The target was the phosphocarrier protein HPr from Bacillota.

Target sequence: MIEKGYTLTNPQGLHARPASLLVQAATQSKSAVTLIKNGNEYNLKSILGVLSVGAQKGDILVIRIDGPDELETENKIQALFAGNFGE

Starting nanobody, numbered sequentially along its chain: QVQLVESGGGMVQPGGSLRLSCAASGFTVRSYVMSWVRRAPGKGPEWVSVITGEEGDTSYADSVEGRFTISRDNAKNTLYLQMNSLKPEDTALYYCARGAFTPKFKNHYWGQGTQVTVSS

In silico complex, binder last:
Amino acid sequence: MIEKGYTLTNPQGLHARPASLLVQAATQSKSAVTLIKNGNEYNLKSILGVLSVGAQKGDILVIRIDGPDELETENKIQALFAGNFGE
Amino acid sequence: QVQLVESGGGMVQPGGSLRLSCAASGFTVRSYVMSWVRRAPGKGPEWVSVITGEEGDTSYADSVEGRFTISRDNAKNTLYLQMNSLKPEDTALYYCARGAFTPKFKNHYWGQGTQVTVSS
Repeated sequence: MIEKGYTLTNPQGLHARPASLLVQAATQSKSAVTLIKNGNEYNLKSILGVLSVGAQKGDILVIRIDGPDELETENKIQALFAGNFGE
Repeated sequence: QVQLVESGGGMVQPGGSLRLSCAASGFTVRSYVMSWVRRAPGKGPEWVSVITGEEGDTSYADSVEGRFTISRDNAKNTLYLQMNSLKPEDTALYYCARGAFTPKFKNHYWGQGTQVTVSS
């Protein structure tokens, strides 16, 4: 199980574009992929779940990945945050 | 083996301060998301604060924002919670945990807790 925290830096927060990129990376995974914000869990494989987070610039998002391809999945998600979702 | 030991609890009057410590062994604190969680009498566990791994970014529950500060000393492998302006509603058993806390997740590594009592 891998669990890493990220600070969201996107000016418009976790809107449709970065949300869809996260969901795309998560749905390719065989692992369980959970977003945690302020003690609440959200399924990262659900676009509606991710949009419901309401994450804004400056929010801390913890991504928990648990499964057979967790390292590969973490690498993809880390790259998305590091590249600021291309924004 | 992962071990977490909380200390620094005690009895204090409203408006007072305490600093909680969490000594960690079996892992490096700076490499993990770390949390403070509390359990008030008659209530379930409540998330208090989180610190991210290498970056050390922090977040707080609304009920403690501006009064509590999570920090760590990587050389001592120790997590801290500075609690200021304490209120009676802060009375609880305080735990440190490895990982982000949620009520549904049951695989947290926990310490034994340290009691904080705020009363006149």

All structures and binding effects described here were predicted by computation, not measured in experiments.

The first round introduced S59D+T102D into the starting nanobody, which served as the template. Binder Ser59 rested on target Ile60, while Thr102 in CDR3 touched target Ile36, Gly39 and Asn40 and hydrogen-bonded to Glu41. The variant ranked worse and was dropped. Asp59 made only faint contact, and Asp102, despite a salt bridge to target Arg64, sat close to Glu41, where repulsion may have outweighed the gain.

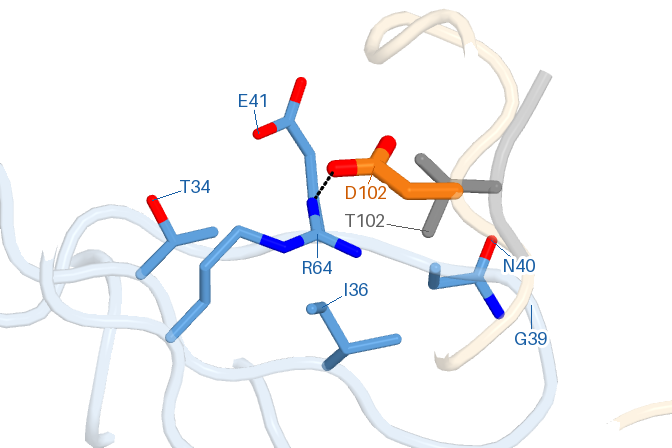
T102D is shown near target Ile36, Glu41 and Arg64, with the old side chain gray, the new one orange and target residues blue. The close-ups each come from a single predicted structure, whose polar contacts are dashed; the text counts only contacts that most of the models share.

Next came G53P+F105Y. Gly53 in CDR2 had no steady partner, and Phe105 in CDR3 lay against target Met1 and Arg64. Computed binding went down, so the template stood. Pro53 found no partner either, and Tyr105 retained only the Arg64 contact.

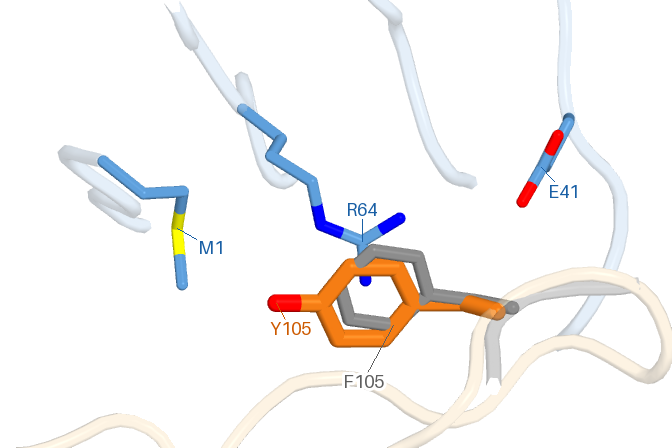
F105Y is shown beside target Met1, Glu41 and Arg64.

The third round tested F105Y alone, again replacing the ring that met target Met1 and Arg64. Predicted binding was essentially unchanged, and the mutation was not kept. Losing the Met1 contact apparently mattered little, which implicated Pro53 in the preceding result, perhaps through its restricted backbone.

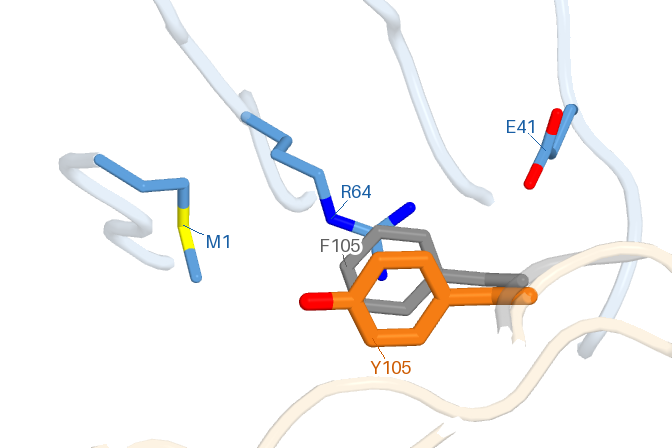
The single mutation F105Y appears with target Met1, Glu41 and Arg64.

T52I+P103Y altered CDR2 Thr52, which touched target Gly5 and Ile60, and CDR3 Pro103, which grazed target Gly39. This variant was predicted to bind more tightly and became the template. Ile52 additionally reached target Tyr6, and Tyr103 settled against Gly39 with a hydrogen bond between their backbones. Either the larger nonpolar contact or the backbone pairing could have outweighed contacts lost elsewhere in CDR3.

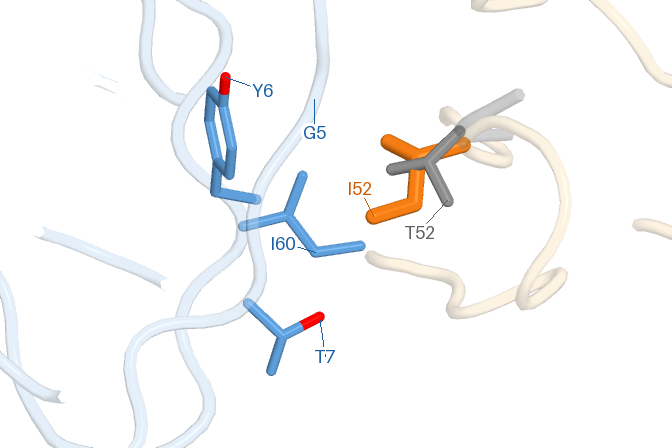
T52I is shown against target Gly5, Tyr6, Thr7 and Ile60.

In the fifth round, T102I replaced the threonine that touched target Ile36 and hydrogen-bonded to Glu41. The predicted effect was negative, and the template stayed. Ile102 touched both residues but made no hydrogen bond, suggesting that a hydroxyl suited the neighboring carboxylate better than hydrocarbon did.

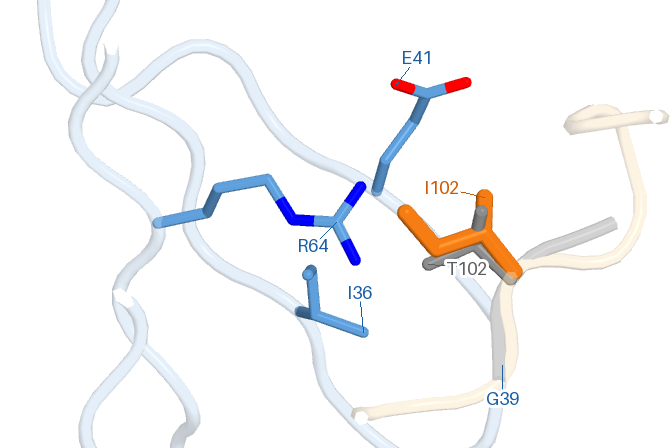
T102I appears beside target Ile36 and Glu41.

S59D+G99T changed binder Ser59, on target Ile60, together with CDR3 Gly99, which brushed target Glu3. The pair ranked far worse and was discarded. No reliable bound arrangement emerged, so contacts could not explain the result.

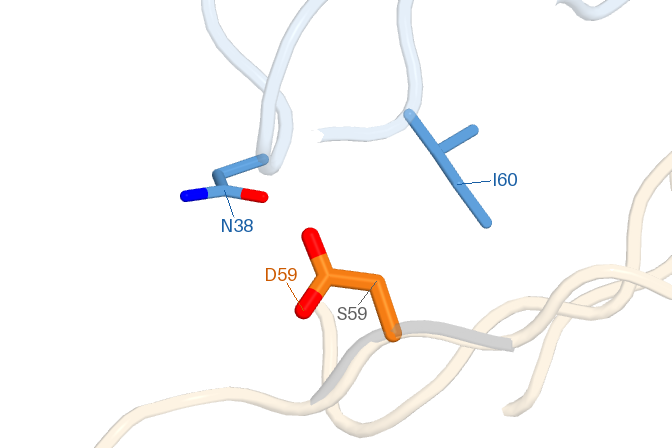
S59D is overlaid on the template's pose near target Asn38 and Ile60.

The seventh round combined I52S+F105K. Binder Ile52 covered target Gly5, Tyr6 and Ile60, whereas Phe105 now only skimmed target Glu41 and Arg64. The mutations were expected to reduce affinity and were not retained. Ser52 kept just a trace of contact with Gly5, and Lys105 brought a positive charge near Arg64. Lost packing, repulsion or both may have been responsible.

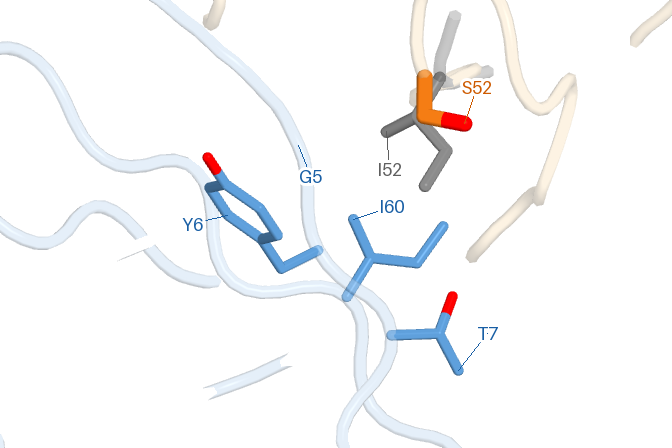
I52S is shown with target Gly5, Tyr6 and Ile60.

T102S+F105R replaced the threonine bonded to target Glu41 and the phenylalanine lying loosely by Glu41 and Arg64. Computed binding went up, making this the new template. Ser102 preserved the hydrogen bond while giving up target Ile36, and Arg105 leaned on Glu41, although near the like charge of Arg64. A hydroxyl and a cation plausibly suited the glutamate, but neither mutation was tested alone.

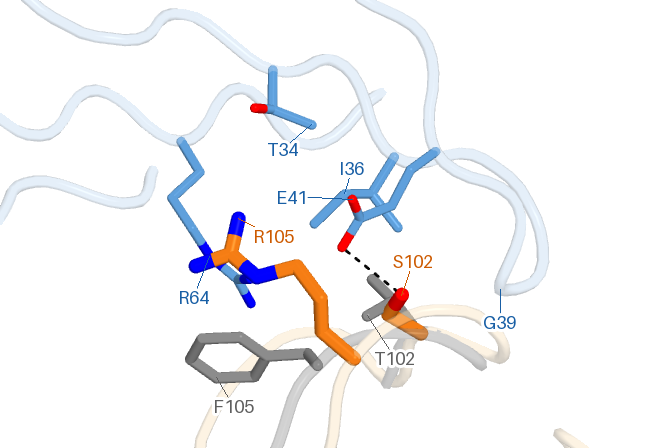
T102S+F105R appears with target Ile36, Glu41 and Arg64.

The ninth round placed G53D in CDR2, where the glycine had no lasting target contact. The variant ranked better and took over as template. Asp53 formed a salt bridge with target Lys4 and a hydrogen bond to the Gly5 backbone, and binder Val33 also reached Lys4. These gains probably outweighed the contacts that binder Val50 and Ile52 lost with target Ile60.

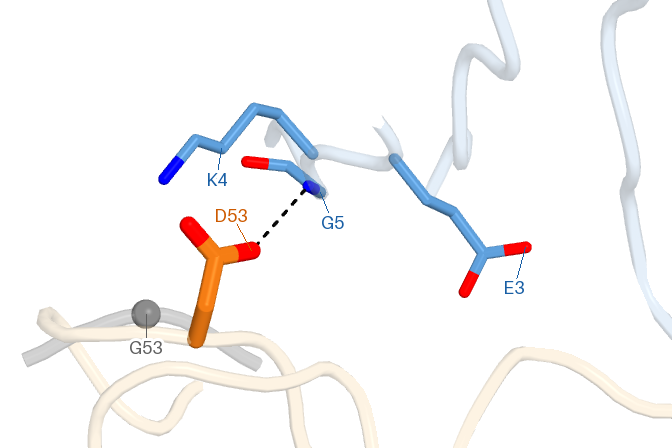
G53D is shown beside target Glu3, Lys4 and Gly5.

D53S then exchanged that aspartate, the partner of target Lys4 and Gly5, for serine. The variant was predicted to bind more weakly, so Asp53 stayed. Ser53 held no steady contact, supporting the inference that the carboxylate had supplied the advantage.

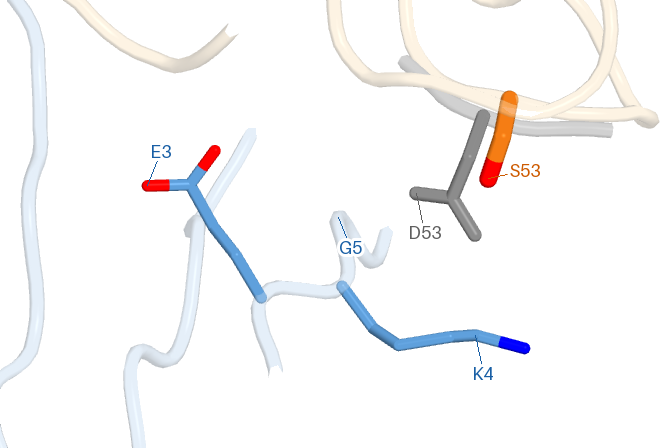
D53S appears with target Glu3, Lys4 and Gly5.

In the eleventh round, D53E+A100Y changed the same aspartate and CDR3 Ala100, which nestled against target Ile36 and Val62 while its backbone hydrogen-bonded to Glu3 and Arg64. Computed binding fell sharply, and the template was retained. Glu53 kept the bond to target Gly5 but lacked the Lys4 salt bridge. Tyr100 made broader contact, yet a salt bridge that the template had between binder Arg105 and target Glu41 disappeared. The larger side chains may have disturbed the spacing of these charge pairs.

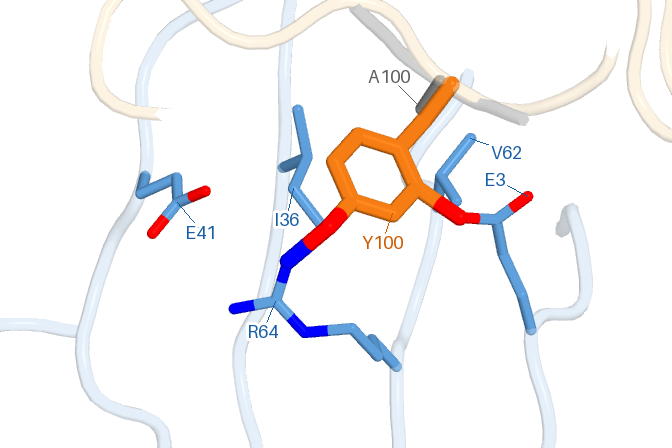
A100Y is shown among target Glu3, Ile36, Val62 and Arg64.

D53Y+R105H replaced the binder's salt-bridge partners for target Lys4 and Glu41, respectively. The predicted effect was strongly negative, and neither mutation was kept. Tyr53 still touched Lys4 and His105 hydrogen-bonded to Glu41, but these contacts seemed poor substitutes for paired charges.

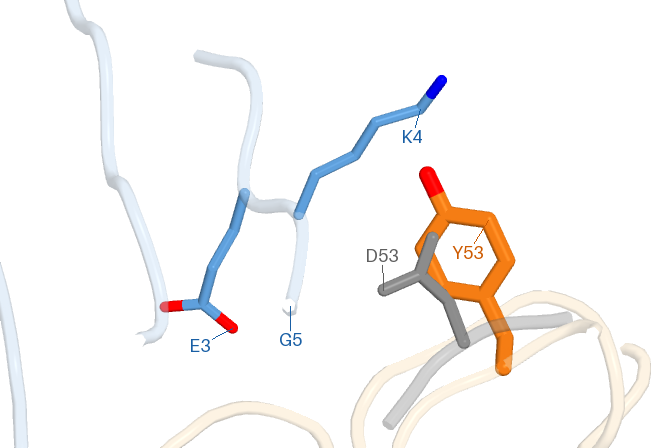
D53Y is shown near target Glu3, Lys4 and Gly5.

The thirteenth round, S31D+F101N, involved two lightly engaged residues: CDR1 Ser31 by target Lys4, and CDR3 Phe101 by target Ile36 and Gly39. The variant ranked far worse and was set aside. It could not be placed on HPr with confidence, leaving the cause unresolved, although Phe101 might have supported the loop's shape.

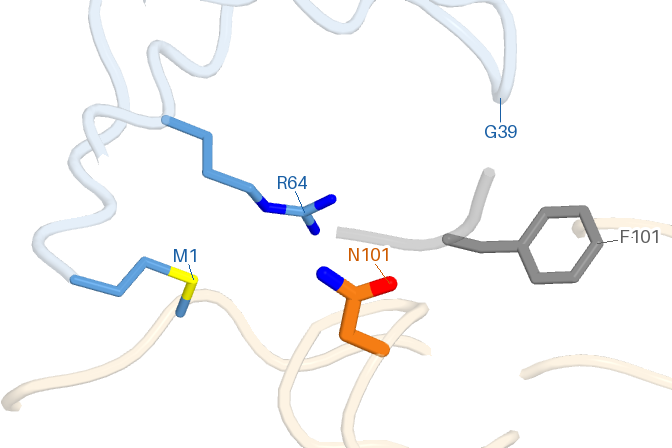
F101N is superimposed on the template's pose with target Met1, Gly39 and Arg64.

D57T+G99Q altered CDR2 Asp57, hydrogen-bonded to target Thr7, and binder Gly99, in slight contact with target Glu3. Predicted binding dropped steeply, leaving the template in place. Without a dependable model of the complex, loss of the Thr7 bond and crowding at position 99 remained conjectures.

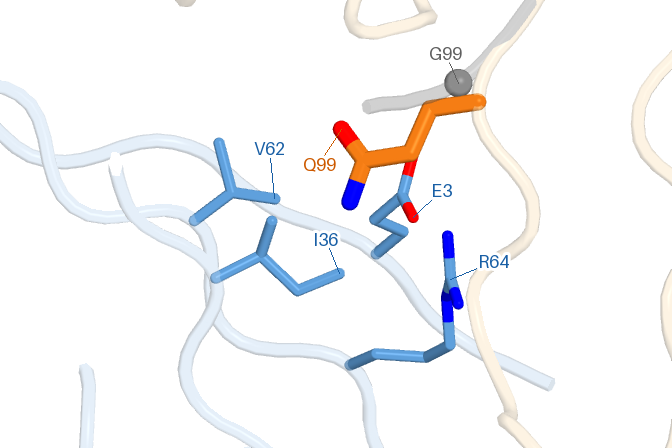
G99Q is laid onto the template's pose near target Glu3, Val62 and Arg64.

In the fifteenth round, V33T+Y103V changed CDR1 Val33, which rested on target Lys4 and Val62, and binder Tyr103, paired with the backbone of target Gly39. The combination was expected to reduce affinity greatly and was dropped. Both new residues made only glancing contact, and the Gly39 bond and the salt bridge to target Glu41 vanished. Polarity at 33 or a branched residue at 103 may have loosened the fit.

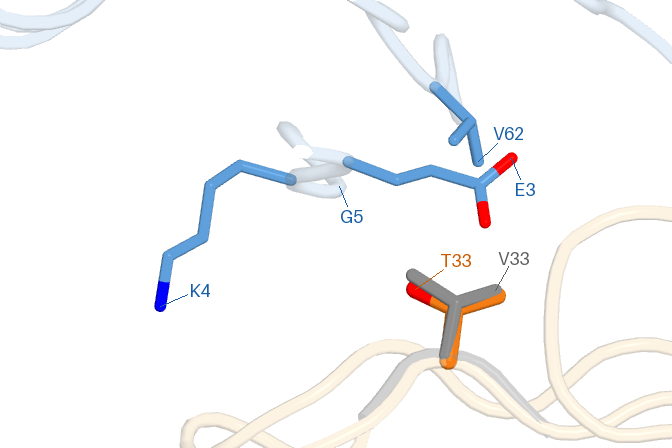
V33T appears beside target Lys4, Gly5 and Val62.

V33L+K104T replaced that same valine and CDR3 Lys104, which lay against target Glu41. The variant was predicted to bind much more weakly and was not adopted. Leu33 additionally reached target Glu3 and Thr104 hydrogen-bonded to Glu41, but binder Asp53 lost its bond to target Gly5. Leucine may have displaced CDR2, and removing a positive charge near Glu41 may also have mattered.

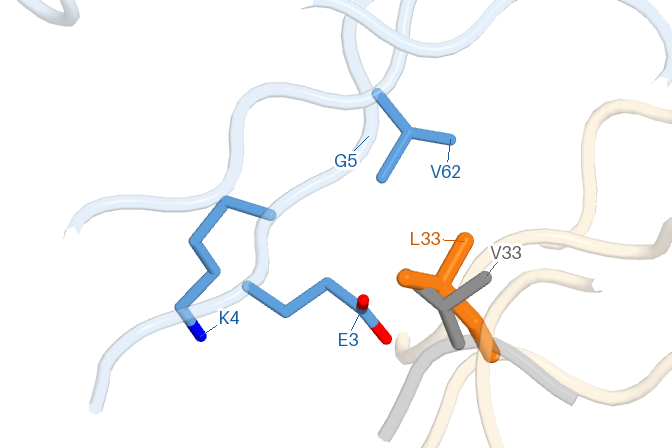
V33L is shown with target Glu3, Lys4, Gly5 and Val62.

The seventeenth round tried G99S+Y103T, at the glycine bordering target Glu3 and the tyrosine bonded to target Gly39. Computed binding went down markedly, and the template held. Ser99 remained marginal, while Thr103 lost the backbone bond and binder Arg105 its salt bridge. The resemblance to the Val103 variant suggested that branching near the backbone was unfavorable here, though Ser99 could have contributed.

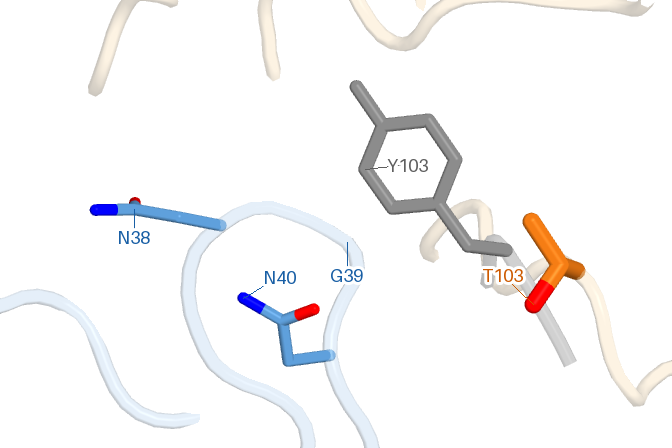
Y103T appears alongside target Asn38, Gly39 and Asn40.

V33D+S102T changed the valine on target Lys4 and Val62 and the serine hydrogen-bonded to target Glu41. It ranked far worse and was discarded. No trustworthy pose was obtained. Since earlier templates had accommodated Thr102, a charge beside nonpolar Val62 seemed the likelier cause.

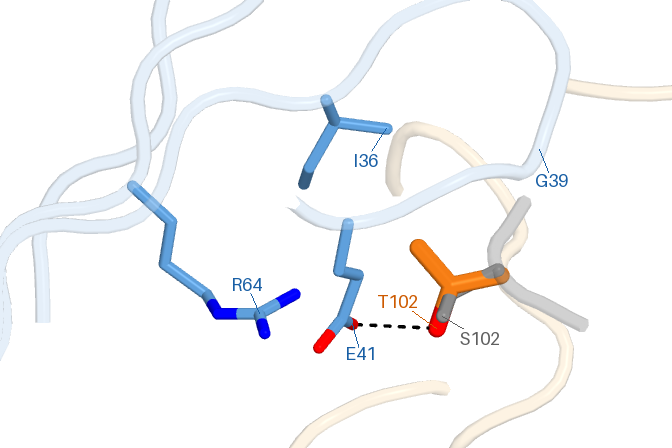
S102T is shown with target Ile36, Gly39, Glu41 and Arg64.

The best design was the template from the ninth round, carrying T52I+G53D+T102S+P103Y+F105R. It ranked far better than the starting nanobody, and its interface was predicted with confidence.

Final sequence: QVQLVESGGGMVQPGGSLRLSCAASGFTVRSYVMSWVRRAPGKGPEWVSVIIDEEGDTSYADSVEGRFTISRDNAKNTLYLQMNSLKPEDTALYYCARGAFSYKRKNHYWGQGTQVTVSS

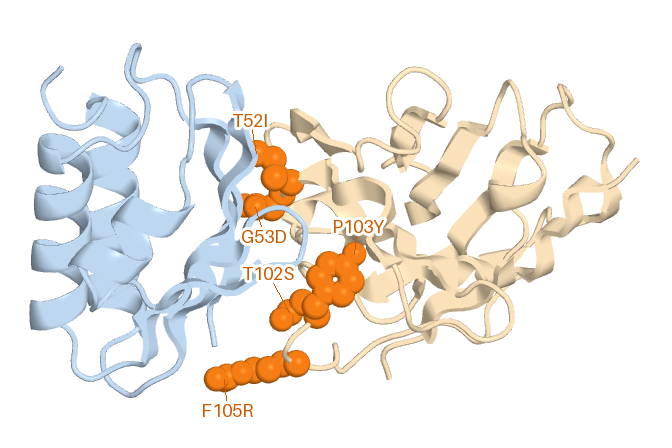
The whole final complex is shown with the target pale blue, the binder pale orange and side chains differing from the start as orange spheres.

The predictions favored a binder that matched the charges on HPr's strands and hydrogen-bonded to its exposed backbone. The clearest preference was for aspartate at binder position 53, serving target Lys4 and Gly5. Around target Glu41, they favored a small hydroxyl-bearing residue at 102 together with arginine at 105, alongside the original Lys104. Nonpolar Ile52 on target Gly5 and Tyr6 and Tyr103 on target Gly39 were favored as a pair. Compact binder residues Val33 and Ala100 covered target Val62, while Trp47, Asp57 and Ser59 met target Asn38, Thr7 and Ile60, respectively.

The predictions argued against serine at 53 and isoleucine at 102, each tested alone. On evidence from paired mutations only, they also discouraged other replacements of Asp53, acids at 59 or 102, serine at 52, bulk at 100, valine or threonine at 103, and substitutions of Val33, Gly99 or Phe101. Extra contacts did not raise predicted affinity when the established salt bridges or the bond to target Gly5 were lost.